Supplementary Note: Stepwise mutation of a nanobody against a DUF370 domain-containing protein

The target is a DUF370 domain-containing protein from Bacillota.

Target sequence: MYIHLGNEISVSDKCVTGIFDLENTTIGKATKEFLERAEREKRVVNVSYEMPKSFIVCNERGREVVYISQISVATLRKRANTLF

Starting nanobody, numbered sequentially along the chain: QVQLQESGGGVVGPGGSLRLACAFSGRISIISAMAWFRQTPGEERDFVAAITLLLGKTSYGDFVEGRFTITRDNAKNTVNLQMNFLKPEDTADYYCAAELVLRPGDRYDYWGQGTQVTVSS

Here is the predicted structure of the unmutated complex.
């Protein structure tokens, strides 16, 4: 099953390892360092360049990919058809 | 497929300013960073500036010496290069380039057609 992340981009729910909030939480040091490392390593896919609401971590063929989405965490978790 | 289109080139006197723009379209989600390069006839392309598209981290070629600023405009899917205090040595074709996600190394796979900047007295 695929989870729609916006702008015709979808990911397999079997590849998702986490869905995280960017709009309603203070981003801590660990999360900031994680996103900085992911961007430096070219592992970030910007689904849209508008203000992000969530990021989705996937394991795609042994590589960690981080999707930045405009869709809320609540909506994405409902679409995932799985509990995290 | 990503398409890149530069604009804003022209002729200015020494000490003048120009603002270049690069519009990107197509499968833009595969872009991790945008960059500017320049080239004079008979030479290799020189790195001018780059900006990452999530965190907006910037880098510049040494010859820039604080005179140029790269910025991103999220609403327009563009990156801009503000060039101040232009010198005759800055005369070149300026190219926009896109770095793709999930590619090792500093490799740019998509290039624009270029825009000419001429600095003359």
């Amino acid at each position: 099953m695929y989870i729609h992340l916006g702008n015709e981009i979808s990911v397999s729910d079997k590849c998702v390892t986490g869905i995280f909030d960017l709009e309603n939480t203070t981003i801590g040091k660990a999360t900031k360092e994680f996103l900085e490392r992911a961007e430096r390593e070219k592992r970030v896919v910007n689904v849209s360049y508008e203000m992000p609401k969530s990021f989705i971590v996937c394991n795609e063929r042994g590589r960690e990919v981080v999707y930045i989405s405009q869709i809320s965490v609540a909506t994405l978790r409902k679409r995932a058809n799985t509990l995290f | 497929q990503v398409q890149l289109q530069e604009s804003g080139g022209g002729v200015v006197g020494p000490g003048g300013s120009l603002r270049l723009a690069c519009a990107f379209s197509g499968r833009i989600s595969i872009i991790s960073a945008m960059a500017w390069f320049r080239q004079t006839p008979g030479e290799e392309r020189d790195f001018v500036a780059a900006i990452t598209l999530l965190l907006g981290k910037t880098s510049y070629g040494d010859f820039v010496e604080g005179r140029f600023t790269i910025t991103r405009d999220n609403a327009k899917n563009t990156v801009n290069l503000q060039m101040n205090f232009l010198k005759p040595e800055d005369t070149a074709d300026y190219y926009c380039a896109a770095e793709l996600v999930l590619r090792p190394g500093d490799r740019y796979d998509y290039w624009g057609q270029g825009t000419q900047v001429t600095v003359s007295s």

All structures here are computed models, and every statement about binding is likewise a computational prediction, not a measurement.

Trial 1. This trial places serine in place of Gly56, in CDR2 of the binder. Predicted affinity stays level, and the starting design remains the current lead. Gly56 makes only slight contact with the target's Glu39, and Ser56 does the same. The added hydroxyl is small and finds no new partner, which probably explains the flat result.

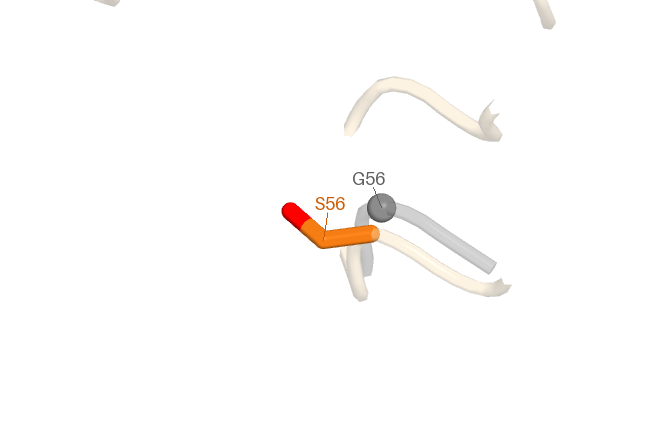
Close-up of serine in place of Gly56, with the old side chain in gray and the new one in orange; no target residue is close enough to be drawn in blue. These views use one predicted model apiece and draw its polar contacts as dashes; the text goes by what most predictions agree on, which may be fewer bonds.

Trial 2. The mutation is phenylalanine in place of Leu54, in CDR2. It is predicted to boost binding, and the design carrying it becomes the current lead. Leu54 lies against the target's Val44 and Ile68, while its backbone hydrogen-bonds to Glu39. Phe54 keeps all of this and also reaches Leu35 and the side chain of Glu39. The larger aromatic ring likely covers more of this mostly nonpolar patch.

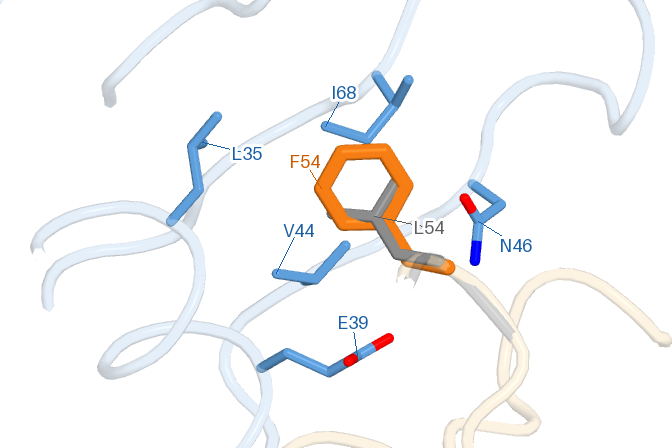
Close-up of phenylalanine in place of Leu54, with the target's Leu35, Glu39, Val44, Asn46 and Ile68.

Trial 3. Two mutations come together: tyrosine in place of Thr52, in CDR2, and glutamine in place of Arg103, in CDR3. The pair is predicted to bind far more weakly, so the current lead stands. Before the change, Thr52 hydrogen-bonds to the target's Glu39 and rests against it, while Arg103 sits loosely by Lys42. Afterwards neither new residue is placed with confidence, so the model offers no contacts to interpret. One plausible reason is that tyrosine is too bulky for the space threonine fills, but this trial alone cannot divide the blame.

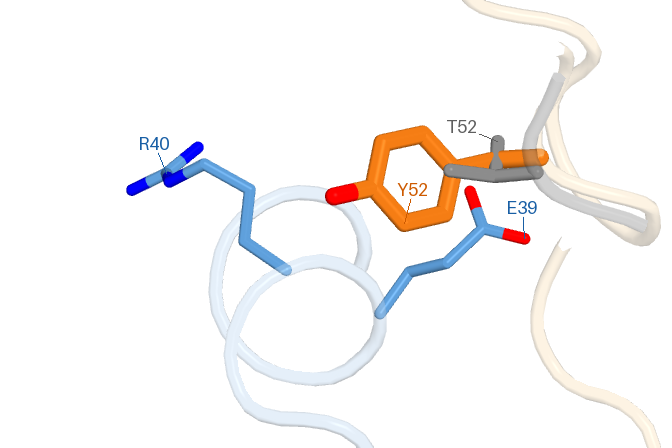
Close-up of tyrosine in place of Thr52, with the target's Glu39 and Arg40.

Trial 4. Here glutamine in place of Arg103 is tested alone. The design ranks higher than the current lead and replaces it. Arg103 has only light contact with the target's Lys42, whereas Gln103 forms a backbone hydrogen bond to it. Removing a positive charge beside a lysine may also help in this version of the binder. Since this mutation is favorable by itself, the large predicted loss in the preceding trial points to Tyr52.

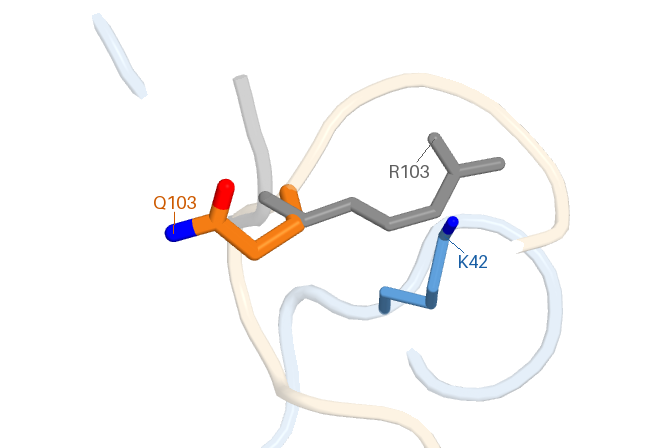
Close-up of glutamine in place of Arg103, with the target's Lys42.

Trial 5. Leucine in place of Ser29, in CDR1, is the mutation. Predicted affinity falls sharply, and the current lead is kept. Ser29 lightly touches the target's Ile9, Val45 and Asn46; Leu29 instead lies against Asn7 and Val47. Elsewhere, Phe54 gains contact with Glu39 and Val101 with Val45. The contacts do not explain so large a drop, as the new side chain gains neighbors.

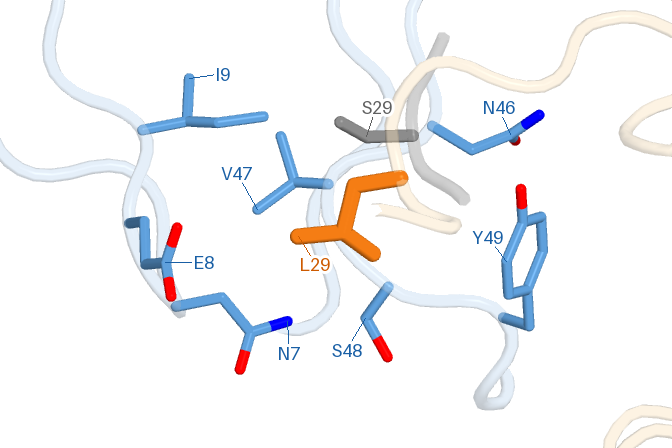
Close-up of leucine in place of Ser29, with the target's Asn7, Glu8, Ile9, Asn46, Val47, Ser48 and Tyr49.

Trial 6. This mutation puts leucine in place of Phe54, restoring the original CDR2 residue in a lead that now carries Gln103. The result is predicted to bind more weakly, and Phe54 stays. Leu54 retains the target's Val44 and Ile68 and the backbone hydrogen bond to Glu39, but loses Leu35. The Asn74 side chain gains a hydrogen bond to the backbone of Tyr49, apparently without making up the difference. Lost nonpolar coverage is the likely reason.

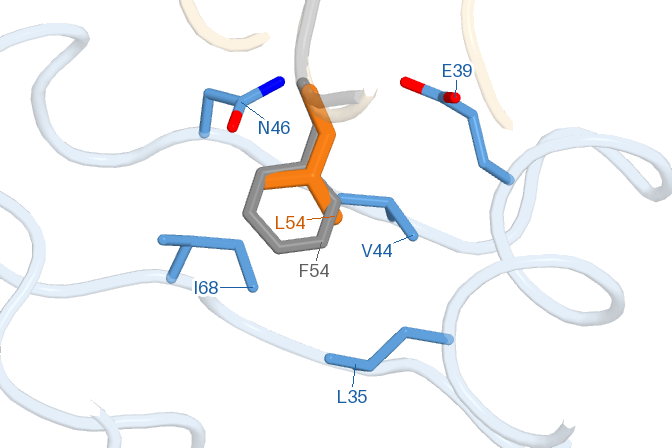
Close-up of leucine in place of Phe54, with the target's Leu35, Glu39, Val44, Asn46 and Ile68.

Trial 7. Two CDR3 mutations are combined: phenylalanine in place of Leu100 and leucine in place of Gly105. Together they are predicted to diminish binding greatly, leaving the current lead unchanged. Residue 100 lightly touches the target's Lys42 before and after. Gly105, however, gives up its backbone hydrogen bond to Lys42 when it becomes leucine. New contacts from Phe54 to Glu39 and from the Leu102 backbone to Arg63 do not rescue the design. The lost bond is a reasonable suspect, though the two mutations are not separated.

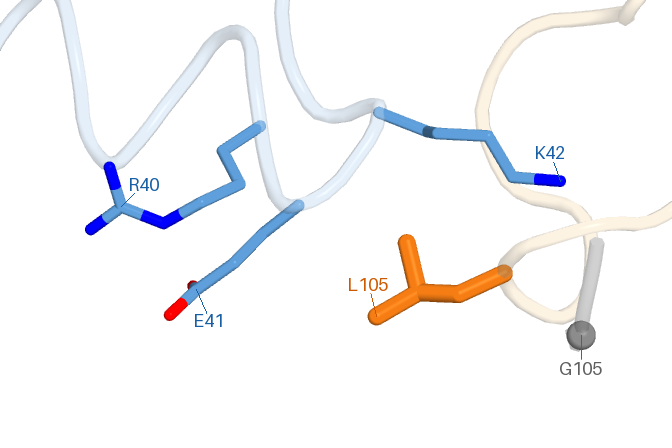
Close-up of leucine in place of Gly105, with the target's Arg40, Glu41 and Lys42.

Trial 8. Asparagine in place of Ser32, in CDR1, joins aspartate in place of Pro104, in CDR3. The pair is predicted to bind more tightly and becomes the current lead. Ser32 only brushes the target's Glu39 and Lys42, while Asn32 rests firmly against Lys42. Asp104 lies near both Lys42 and Arg63, where its negative charge may be welcome. The Leu102 backbone gains a hydrogen bond to Arg63, but Glu99 loses its salt bridge with Lys42. The share owed to each mutation is unknown.

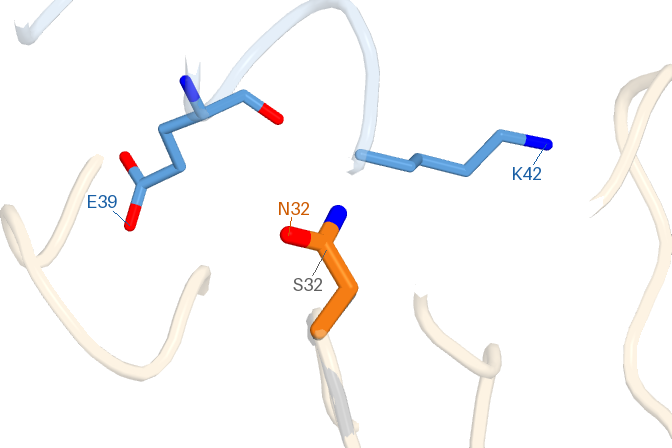
Close-up of asparagine in place of Ser32, with the target's Glu39 and Lys42.

Trial 9. Histidine in place of Leu55, in CDR2, is tried next. Predicted affinity drops by a large margin, and Leu55 is retained. Leu55 lies against the target's Glu36 and Glu39 and hydrogen-bonds to Glu39 through its backbone. His55 keeps those contacts, adds Leu35 and forms a further hydrogen bond to Glu39, yet the salt bridge between Lys57 and Glu36 disappears. The contact changes are mixed and do not clearly account for the size of the loss.

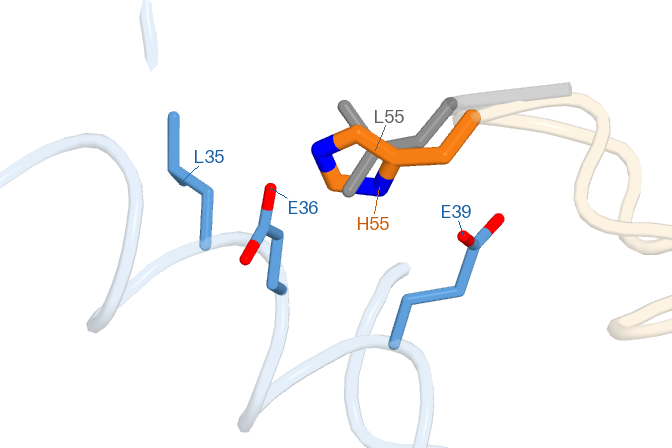
Close-up of histidine in place of Leu55, with the target's Leu35, Glu36 and Glu39.

Trial 10. The mutation is glycine in place of Phe54. This design ranks far lower than the current lead, which is kept. Gly54 preserves the backbone hydrogen bond to the target's Glu39 but loses contact with Leu35, Val44 and Ile68. Leu55 picks up Leu35, while Lys57 loses its salt bridge with Glu36. With no side chain, glycine probably leaves the nonpolar patch uncovered, so the backbone bond alone appears insufficient.

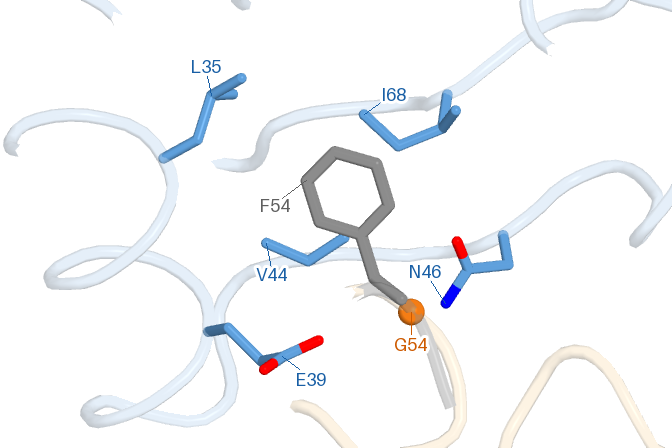
Close-up of glycine in place of Phe54, with the target's Leu35, Glu39, Val44, Asn46 and Ile68.

Trial 11. Methionine in place of Leu53 is paired with isoleucine in place of Lys57, both in CDR2. Predicted affinity is essentially unchanged, so the current lead is not replaced. Met53 still rests against the target's Tyr49 and adds a backbone hydrogen bond to Glu39. Ile57 cannot form the salt bridge that Lys57 makes with Glu36, and only grazes Glu39. The gain and the loss may offset each other, but the pair does not show this directly.

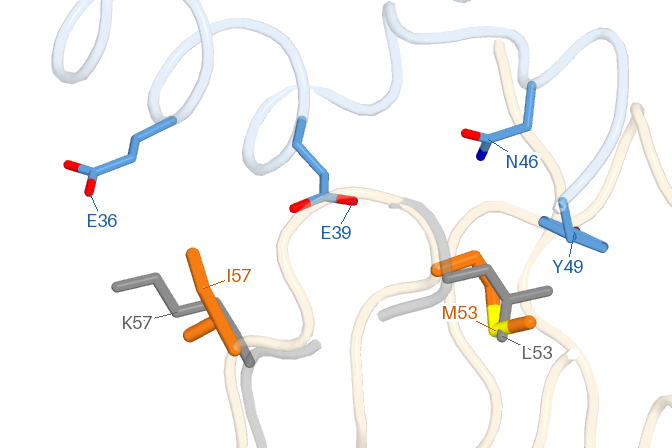
Close-up of methionine in place of Leu53 and isoleucine in place of Lys57, with the target's Glu36, Glu39, Asn46 and Tyr49.

Trial 12. Arginine in place of Gln103 returns the starting residue to CDR3. The design ranks level with the current lead, and Gln103 stays. Both side chains accompany the same backbone hydrogen bond to the target's Lys42, which may be why the swap matters little here. The earlier benefit of glutamine therefore seems to depend on context: the lead now also carries Asn32 and Asp104.

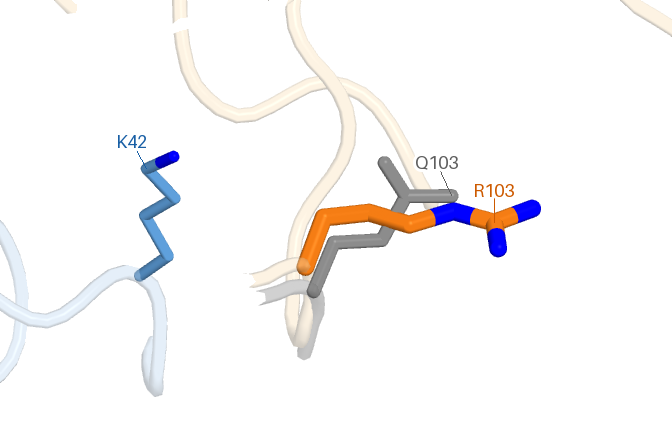
Close-up of arginine in place of Gln103, with the target's Lys42.

Trial 13. Leucine in place of Phe54 is tested again, now beside Asn32 and Asp104. It is again predicted to bind more weakly, and the current lead holds. As before, Leu54 keeps the target's Val44, Ile68 and the backbone hydrogen bond to Glu39, but not Leu35. The preference for the larger aromatic side chain thus persists in the changed background.

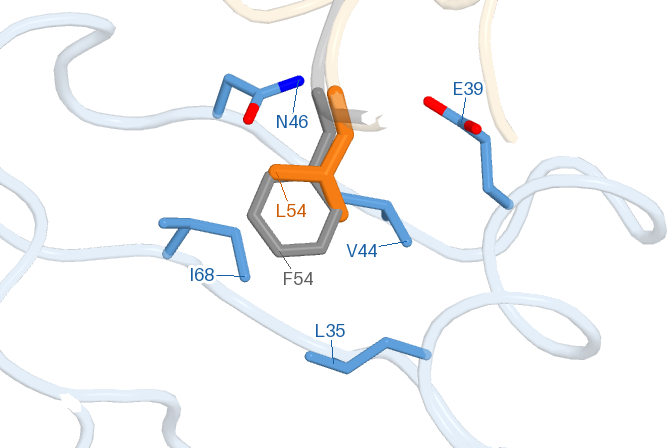
Close-up of leucine in place of Phe54 in the later lead, with the target's Leu35, Glu39, Val44, Asn46 and Ile68.

Trial 14. Aspartate in place of Val101, in CDR3, is the mutation. It is predicted to diminish binding severely, and Val101 remains. Val101 lightly touches the target's Lys42, Val44 and Val45; Asp101 presses against Val44, and neighboring Leu102 gains contact with Arg43. A likely reason is that a charged side chain is poorly suited to lying against nonpolar valine.

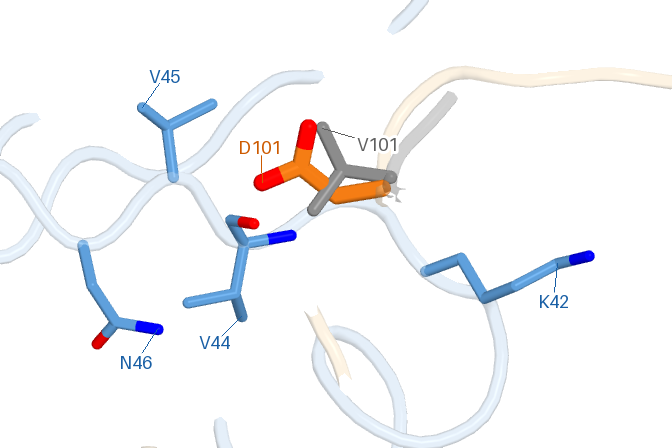
Close-up of aspartate in place of Val101, with the target's Lys42, Val44, Val45 and Asn46.

Trial 15. Serine in place of Gly56 is revisited in the improved lead. Once more, predicted affinity neither rises nor falls appreciably, and the current lead is unchanged. Residue 56 still has only slight contact with the target's Glu39. Asn74 no longer rests against Tyr49, with no visible penalty. Position 56 appears too peripheral for this small change to matter.

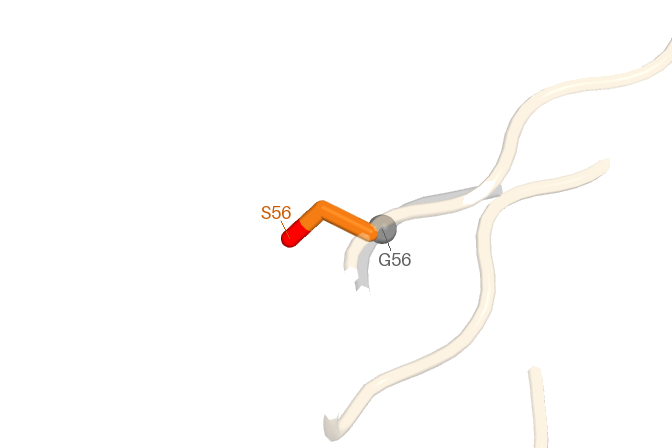
Close-up of serine in place of Gly56 in the later lead, with no target residue close enough to be drawn.

Trial 16. Leucine in place of Ser29 is combined with methionine in place of Leu53. The pair is predicted to bind about as well as the current lead and does not displace it. Leu29 now lies against the target's Ser48 and Tyr49, and Met53 keeps Tyr49. Asn32 gains a side-chain hydrogen bond to the backbone of Glu39, and Leu102 gains Val45. Leu29 alone fared far worse in an earlier lead; whether Met53 or the changed background makes the difference is unresolved.

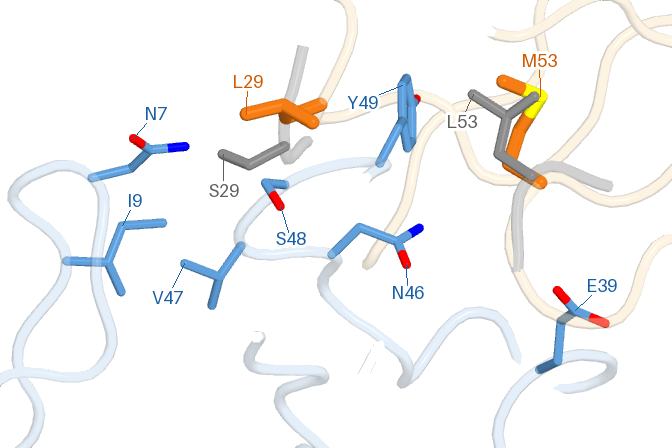
Close-up of leucine in place of Ser29 and methionine in place of Leu53, with the target's Asn7, Ile9, Glu39, Asn46, Val47, Ser48 and Tyr49.

The overall best design is the lead from trial 8, carrying Asn32, Phe54, Gln103 and Asp104. It ranks far higher than the starting design in predicted binding.

Final sequence: QVQLQESGGGVVGPGGSLRLACAFSGRISIINAMAWFRQTPGEERDFVAAITLFLGKTSYGDFVEGRFTITRDNAKNTVNLQMNFLKPEDTADYYCAAELVLQDGDRYDYWGQGTQVTVSS

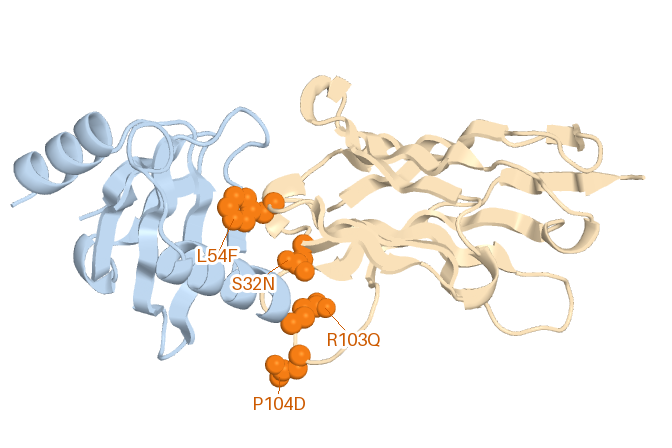
The whole final complex, with the target in pale blue, the binder in pale orange, and the side chains that differ from the start as orange spheres.

What this target wants from a binder. The predictions favor a large aromatic side chain at position 54, over the target's Leu35, Val44 and Ile68: phenylalanine outranks leucine in two backgrounds, and glycine is much worse. Beside it, they favor keeping Thr52 and Leu55 near Glu39, and avoiding tyrosine at 52 or histidine at 55. In CDR3, an uncharged, nonpolar residue such as valine suits position 101, near Val44 and Val45, where aspartate is strongly disfavored. Backbone hydrogen bonds to Lys42 recur at positions 102, 103 and 105; keeping Gly105 looks prudent, although its replacement was tested only alongside another mutation. Asn32 and Asp104 are favored as a pair near the basic Lys42 and Arg63, with their separate contributions unknown. Glutamine at 103 helps in one background and is neutral against arginine in another. Around Tyr49, Ile28, Leu53 and Asn74 supply contacts; methionine is tolerated at 53 in the combinations tried, while leucine at 29 carries risk. Position 56 accepts serine without evident gain or loss, and the Lys57 salt bridge with Glu36 appears dispensable when Met53 is present.